The target was a polyketide cyclase from unclassified Acidobacteriota.

Target sequence: MDLTAEIQIAADPADIAAVMFDPARTPEWMSAVTRVEILDRALAPGARVRMIGAVLSRELTWTTEVATVHFPHLLTLRMADGPVVGMTRFDVQRSGPGSRVRIRYAGELGPALAAVPDALVTGPLHAMLTADLDRLKQLVQGQA

Starting binder sequence: MSESARKFVQKAQDIIDNAKSKEEKQRLFLELLDEFKDDQDVKDWQAANPFDYLAILVKVFVD

Co-folded model of the target and the binder:
Amino acid sequence: MDLTAEIQIAADPADIAAVMFDPARTPEWMSAVTRVEILDRALAPGARVRMIGAVLSRELTWTTEVATVHFPHLLTLRMADGPVVGMTRFDVQRSGPGSRVRIRYAGELGPALAAVPDALVTGPLHAMLTADLDRLKQLVQGQA
Amino acid sequence: MSESARKFVQKAQDIIDNAKSKEEKQRLFLELLDEFKDDQDVKDWQAANPFDYLAILVKVFVD
Repeated sequence: MDLTAEIQIAADPADIAAVMFDPARTPEWMSAVTRVEILDRALAPGARVRMIGAVLSRELTWTTEVATVHFPHLLTLRMADGPVVGMTRFDVQRSGPGSRVRIRYAGELGPALAAVPDALVTGPLHAMLTADLDRLKQLVQGQA
Repeated sequence: MSESARKFVQKAQDIIDNAKSKEEKQRLFLELLDEFKDDQDVKDWQAANPFDYLAILVKVFVD
């Protein structure tokens, strides 16, 4: 699977990334994540965070690891043991009076979802990423 | 919720509740998807309710 969701946010890249790249803030905007345990505090390659989510009425845990980071424009996370397995890329680029913000996921379903055909899951996953970006927008722009 | 989306969700739940095997559940659900493949109200519901739709998919394919 290779999915991209995108949104325009009326804020500077650094203000967006201060929320989007901060794992302590992830539960505030990502619907799959209910809490986090920060294993490595520095936002640097190799840094790990344990994500805890309530996915489909099941509590799942998985570890993300930073592969690449160039604050405030780029964060790439590796996931090997979650509901999805692969790479998530966060892009934040200046675009007109605000910023274009993208999430790209490239990978496969993990064991909990592996029986679901990929063709059926891409739509709901894309819709979830899109809704998550809308929550990020409202959080950053101060609308609650 | 649109009448089409209500009908889709009810038919999906009926399949989940009444199918005689996992294989029958999956086959009937794929037929249901084909029945509604061009229904914009169902597409709009799926996009607006991704958790609810993904839960149906898990009940059909995993459970």

All structures and binding effects described here, however plausible, were computed rather than measured.

Round 1 tested Asp14→Ser in the binder's first helix, where the aspartate had no lasting contact with the target. The substitution was predicted to be neutral. Serine also lay away from the interface, and the starting design remained the parent, the best design so far on which each new variant was built.

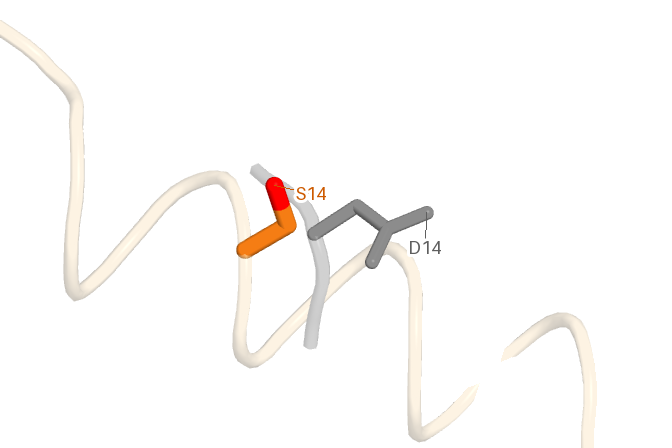
Asp14→Ser, with the old side chain gray and the new one orange; target residues, blue in these close-ups, are too distant to appear here. These views use one predicted model apiece and draw its polar contacts as dashes; the text follows the consensus of the predictions, so the two can differ.

In round 2, Phe36→Tyr added a hydroxyl to a second-helix ring that did not engage the target. This too was predicted to be neutral. Tyrosine found no partner across the interface and was not retained.

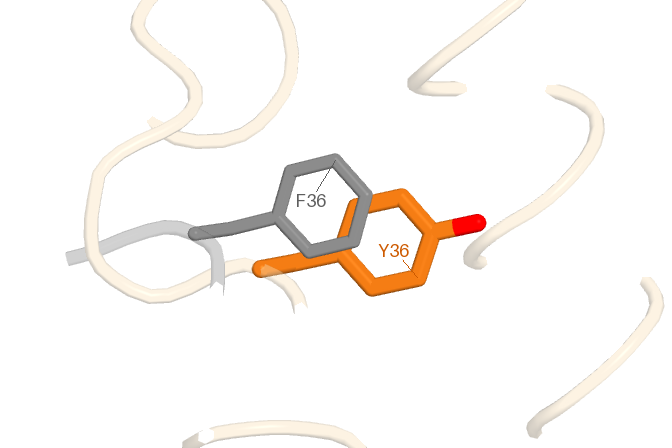
Phe36→Tyr, with no target residue near enough to draw.

Round 3 combined Leu54→Tyr + Phe61→Val in the fourth helix. Leu54 rested against target Pro124, and Phe61 against target Val116, Pro117 and Leu120. The pair was predicted to be strongly deleterious, and the binder could no longer be placed reliably on the target. Crowding at position 54, lost packing at 61, or both could have been responsible.

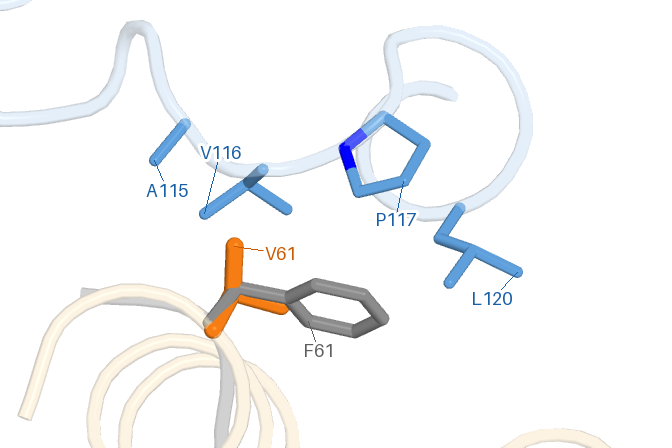
Phe61→Val, overlaid on the parent's pose beside target Ala115, Val116, Pro117 and Leu120.

Round 4 introduced Phe51→Asn + Leu54→Ile in the same helix, where Phe51 contacted target Ser31 and Met128 and Leu54 met target Pro124. The predicted effect was strongly deleterious. No dependable binding mode emerged. A polar amide may have been a poor partner for methionine, or β-branched isoleucine may have fitted the helix less well, but the two effects were not separated.

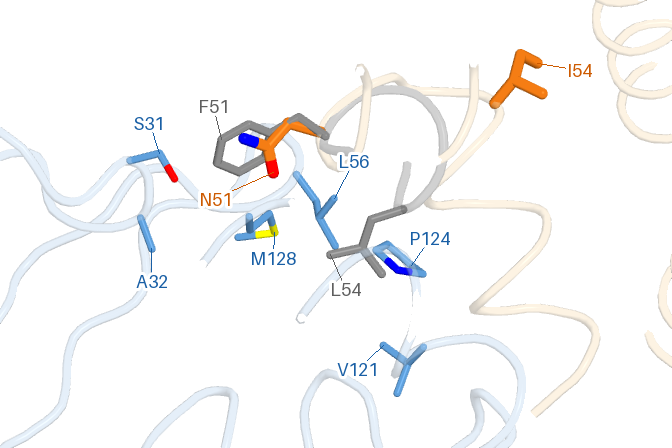
Phe51→Asn + Leu54→Ile, overlaid on the parent's pose near target Ser31, Pro124 and Met128.

In round 5, Phe61→Ile alone replaced the ring that lay against target Val116, Pro117 and Leu120. It was predicted to be strongly deleterious, leaving the binder's placement uncertain. Because isoleucine is also hydrophobic, the result suggested that this patch needed the size or flat shape of the ring as well as its nonpolar character.

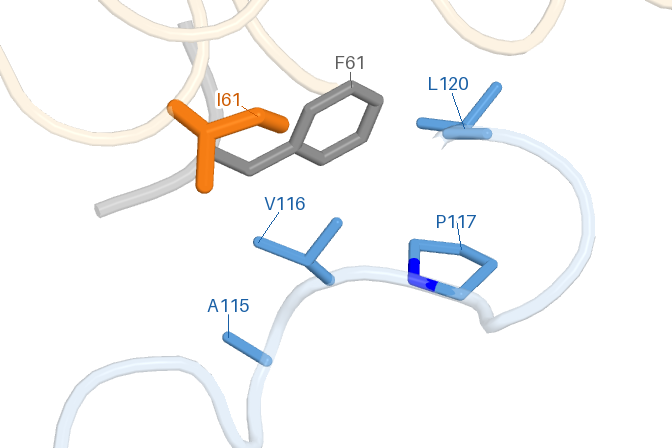
Phe61→Ile beside target Ala115, Val116, Pro117 and Leu120.

Round 6 tried Phe61→Gly, removing the side chain from the same three target residues. Again the substitution was predicted to be strongly deleterious, and no well-defined complex formed. Glycine offers almost no packing surface and tends to loosen helices. All three variants with a smaller residue at 61 had fared alike, which pointed to Phe61 as an anchor.

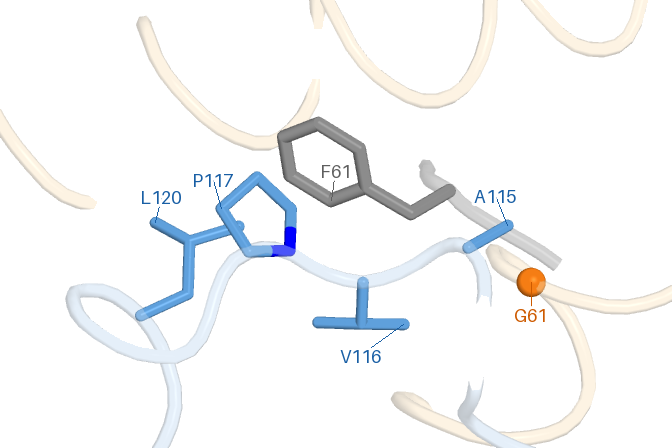
Phe61→Gly beside target Ala115, Val116, Pro117 and Leu120.

Round 7 paired Ala47→Leu + Leu57→Phe. Ala47, in the third helix, grazed target Ala127, while Leu57, in the fourth, sat against target Val116 and Leu120. The combination was predicted to be strongly deleterious. Without a trustworthy arrangement of the chains, new contacts could not be assigned, although either enlarged side chain might have kept the surfaces from meeting closely.

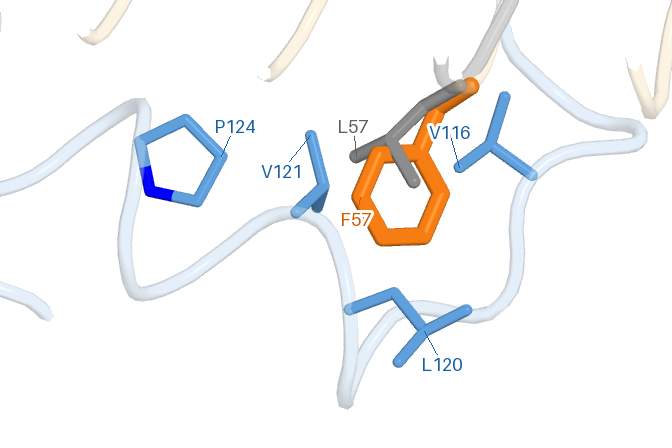
Leu57→Phe, overlaid on the parent's pose near target Val116, Leu120, Val121 and Pro124.

Round 8 brought Glu23→Lys + Phe51→Leu. Glu23 lay off the interface in the second helix, whereas Phe51 touched target Ser31 and Met128. This pair was predicted to be beneficial. Leu51 kept the contact with Met128 and gave up Ser31, and Lys23 stayed clear of the target. Leucine, smaller than phenylalanine yet nonpolar unlike the earlier asparagine, may have suited the methionine, although the charge reversal could also have contributed. Both substitutions passed into the new parent.

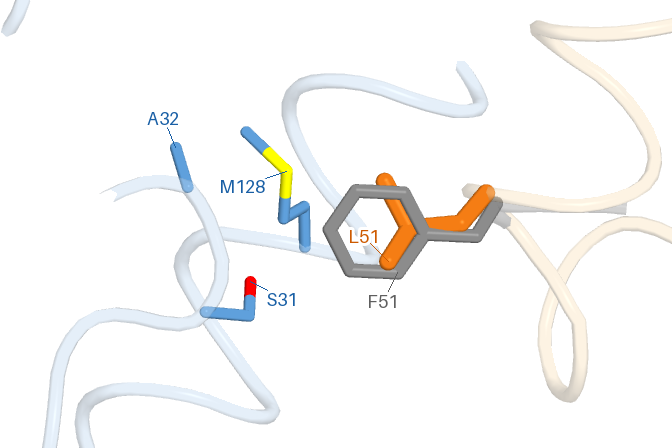
Phe51→Leu near target Ser31, Ala32 and Met128.

In round 9, Leu57→Trp + Val62→Met altered the fourth helix. Leu57 contacted target Val116 and Leu120, and Val62 only brushed target Ala112, Ala115 and Val116. A strongly deleterious effect was predicted, with no reliable placement of the binder. As in round 7, an aromatic residue may have been too bulky for position 57, but the accompanying substitution again left the cause open.

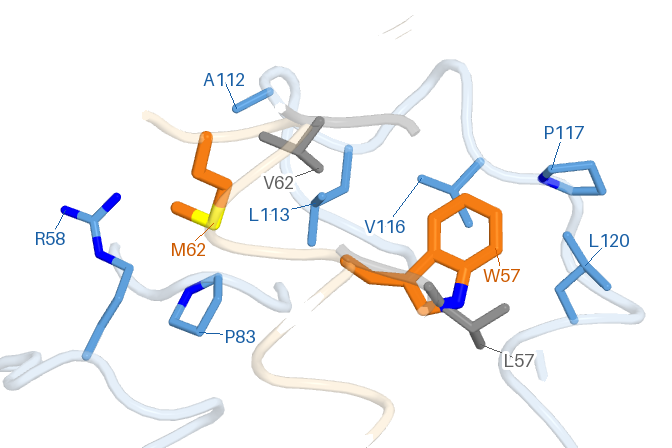
Leu57→Trp + Val62→Met, with nearby target residues including Ala112, Leu113, Val116 and Leu120.

Round 10 examined Gln46→Met + Ala48→Ser, at two third-helix positions with no persistent target contact. The pair was predicted to be neutral. Neither new side chain engaged the target, and the parent was kept.

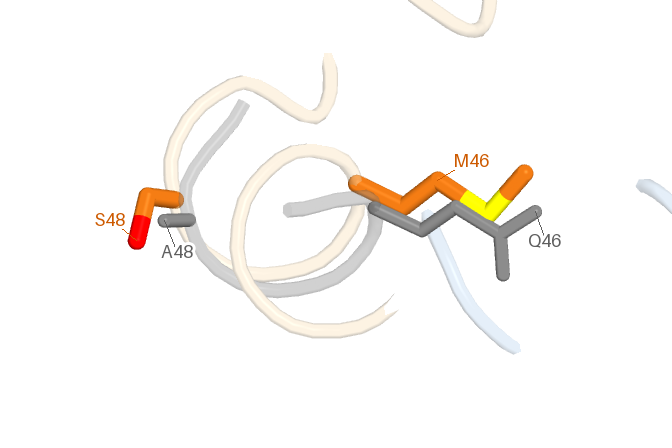
Gln46→Met + Ala48→Ser, with no target residue close enough to show.

Round 11 made Pro50→Ala + Tyr53→Ala near the start of the fourth helix. Pro50 lay against target Pro124, Ala127 and Met128, and Tyr53 also met Pro124. Together the substitutions were predicted to be deleterious. Ala50 kept all of proline's partners, but Ala53 no longer reached the target, and binder Leu57 gained a contact with target Val121. Loss of the tyrosine's packing was one possible cause, and loss of proline's rigidity or bulk was another.

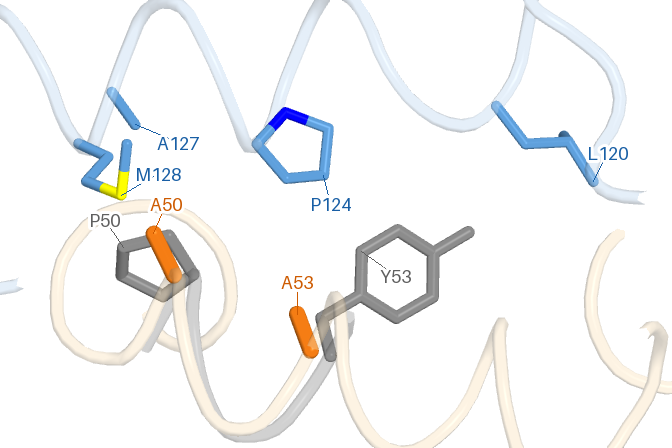
Pro50→Ala + Tyr53→Ala beside target Leu120, Pro124, Ala127 and Met128.

Round 12 changed only the tyrosine that rested on target Pro124, through Tyr53→Asp. The predicted effect was neutral, even though aspartate scarcely reached Pro124. The ring therefore seemed dispensable in this parent, hinting that the previous result involved position 50 or something particular to alanine at 53. The parent kept Tyr53.

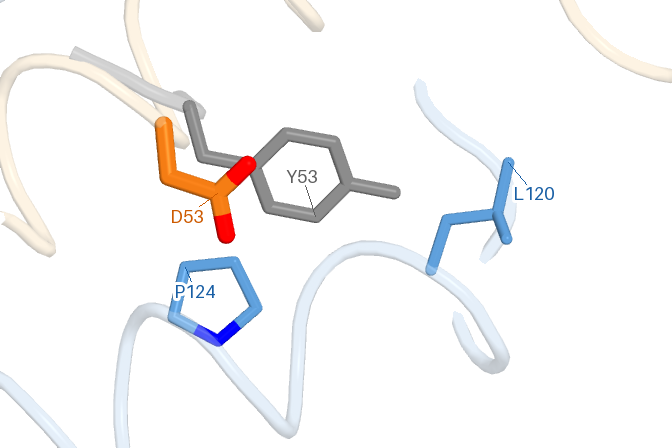
Tyr53→Asp beside target Leu120 and Pro124.

In round 13, Val9→Ile enlarged a first-helix residue that stood apart from the target. It was predicted to be neutral. The extra carbon created no interface contact, and the substitution was set aside.

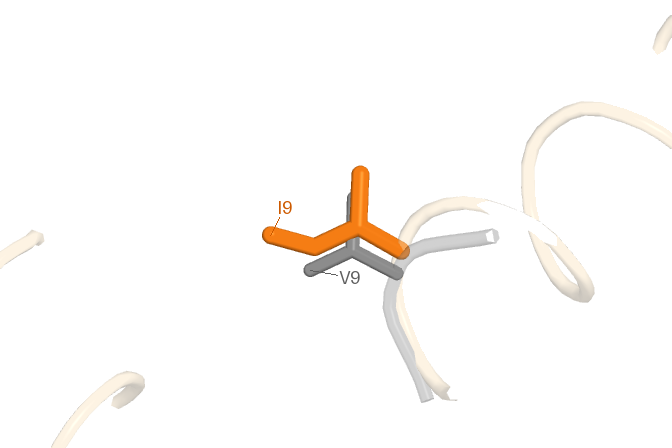
Val9→Ile, with no target residue within drawing distance.

Round 14 tested Leu54→Trp at a fourth-helix position that touched target Pro124. The substitution was predicted to be strongly deleterious. Tryptophan contacted target Leu109 and Val121 in place of Pro124. Its large ring probably fitted poorly between the chains, a reading consistent with the tyrosine variant of round 3. Reaching new hydrophobic partners was not enough to improve the design.

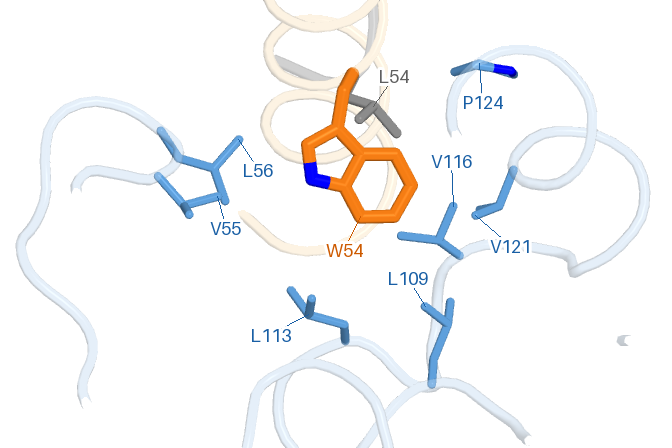
Leu54→Trp among target residues including Leu109, Leu113, Val121 and Pro124.

Round 15 tested Pro50→Val, replacing the proline that met target Pro124, Ala127 and Met128. It was predicted to be strongly beneficial. Val50 kept only Met128, but the whole binder shifted on the target. Binder Leu30 now reached target Leu120, while binder Gln46 and Ala47 settled against target Pro124 and Ala127, respectively. Binder Leu54 left target Pro124 and lay against Leu113 and Val121, and binder Val58 left target Leu56 and lay against Leu113.

Exchanging the proline ring for a compact, branched hydrophobic side chain may have let the second and third helices sit closer to the target. Removing proline was perhaps insufficient in itself, since alanine had kept the old contacts in round 11, albeit alongside another substitution. The Val50 variant became the parent.

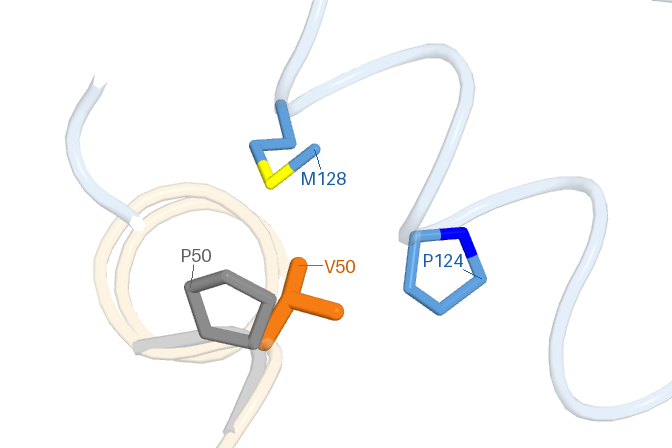
Pro50→Val near target Pro124 and Met128, with the old binder overlaid on the new pose.

Round 16 combined Leu30→Ile + Leu57→Phe. Both leucines contacted target Leu120, from the second and fourth helices respectively, and Leu57 also met target Val116. The outcome was predicted to be strongly deleterious. Ile30 made only glancing contact with Leu120, while Phe57 kept its partners and added target Val121. Farther away, binder Leu51 lost target Trp62. The ring may have wedged the helix out of position, in keeping with the other aromatic variants at 57, although poorer packing at 30 could also have mattered.

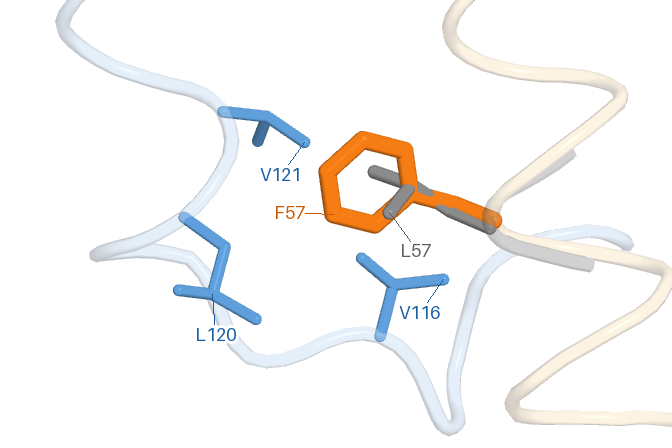
Leu57→Phe against target Val116, Leu120 and Val121.

In round 17, Ala47→Met + Val50→Lys lengthened the side chains resting on target Ala127 and Met128, respectively. The pair was predicted to be strongly deleterious. Met47 contacted target Gly123, Pro124 and Ala127, and Lys50 took up proline's former target partners, Pro124, Ala127 and Met128.

The binder shifted again. Its Leu54 and Val58 regained target Pro124 and Leu56, and its Val62 met target Leu113, but its Leu30, Gln46 and Leu51 lost target Leu120, Pro124 and Ala32, respectively. The longer side chains appeared to undo much of the rearrangement of round 15, and a charge beside a nonpolar patch may have added a penalty. Neither substitution could be blamed alone.

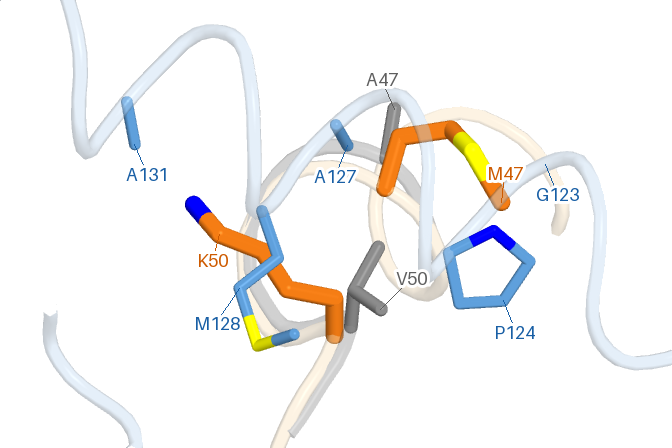
Ala47→Met + Val50→Lys near target Gly123, Pro124, Ala127 and Met128, with the old binder overlaid on the new pose.

Round 18 introduced Lys25→Arg at a second-helix site with no stable target contact. The exchange was predicted to be neutral. Arginine preserved the positive charge and likewise stayed off the interface, and the parent stood.

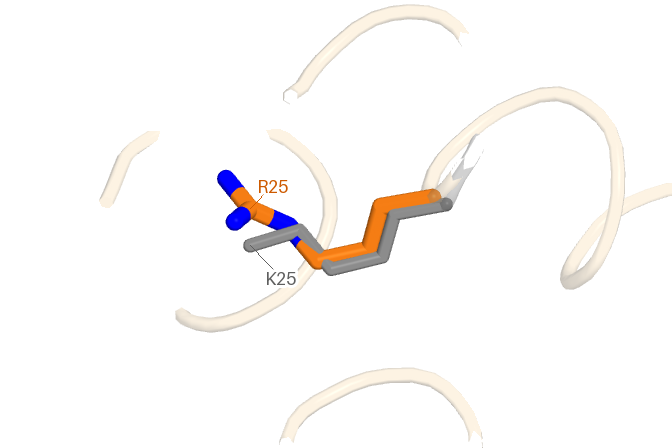
Lys25→Arg, with no target residue near enough to appear.

Round 19 revisited Ala48→Ser on its own, now that this third-helix alanine lightly touched target Ser31. A neutral effect was predicted. Serine kept the same marginal contact, its hydroxyl apparently adding nothing useful, and it was not carried forward.

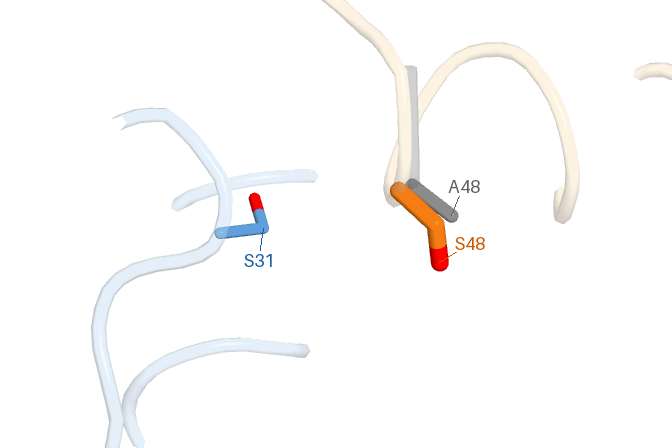
Ala48→Ser beside target Ser31.

The best design overall was that of round 15, carrying Glu23→Lys + Pro50→Val + Phe51→Leu. Relative to the starting binder, this set was predicted to be strongly beneficial, and the interface was modelled with confidence.

Final binder sequence: MSESARKFVQKAQDIIDNAKSKKEKQRLFLELLDEFKDDQDVKDWQAANVLDYLAILVKVFVD

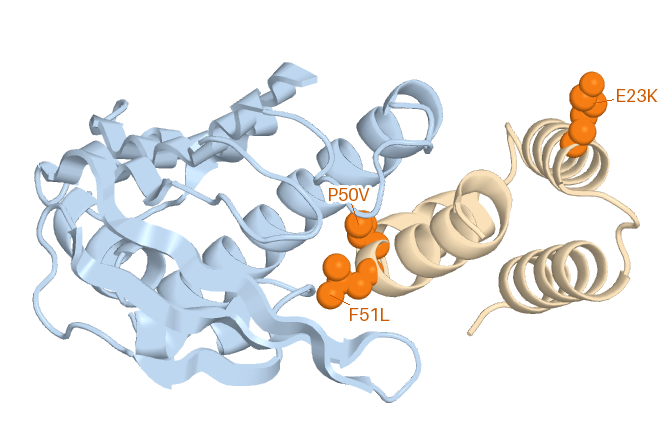
The final complex, with the target pale blue, the binder pale orange and the side chains that differ from the start shown as orange spheres.

The predictions favored a largely hydrophobic face on the binder's fourth helix, with side chains closely matched in size to their sites. Phenylalanine was preferred at 61, over target Val116, Pro117 and Leu120, with leucine at 57 against target Val116 and Leu120 and leucine at 54 against target Leu113 and Val121. Valine at 50, beside target Met128, gave the clearest single gain. Binder Leu51 ended up among target Ala32, Gly53, Val55 and Trp62, while binder Ala55 and Val58 covered target Leu56 and Leu113.

Around this core, binder Leu30 and Leu33 met target Leu120, and binder Gln46 and Ala47 met target Pro124 and Ala127. Binder Asp52 and Tyr53 made modelled hydrogen bonds to the backbone of target Leu56 and Leu120, respectively, although neither was varied in the final pose. Substitutions confined to sites away from the interface made little difference. The predictions argued against shrinking Phe61 or placing tryptophan at 54 and, on the less certain evidence of paired substitutions, against aromatic residues at 57, long side chains at 47, lysine at 50 and asparagine at 51.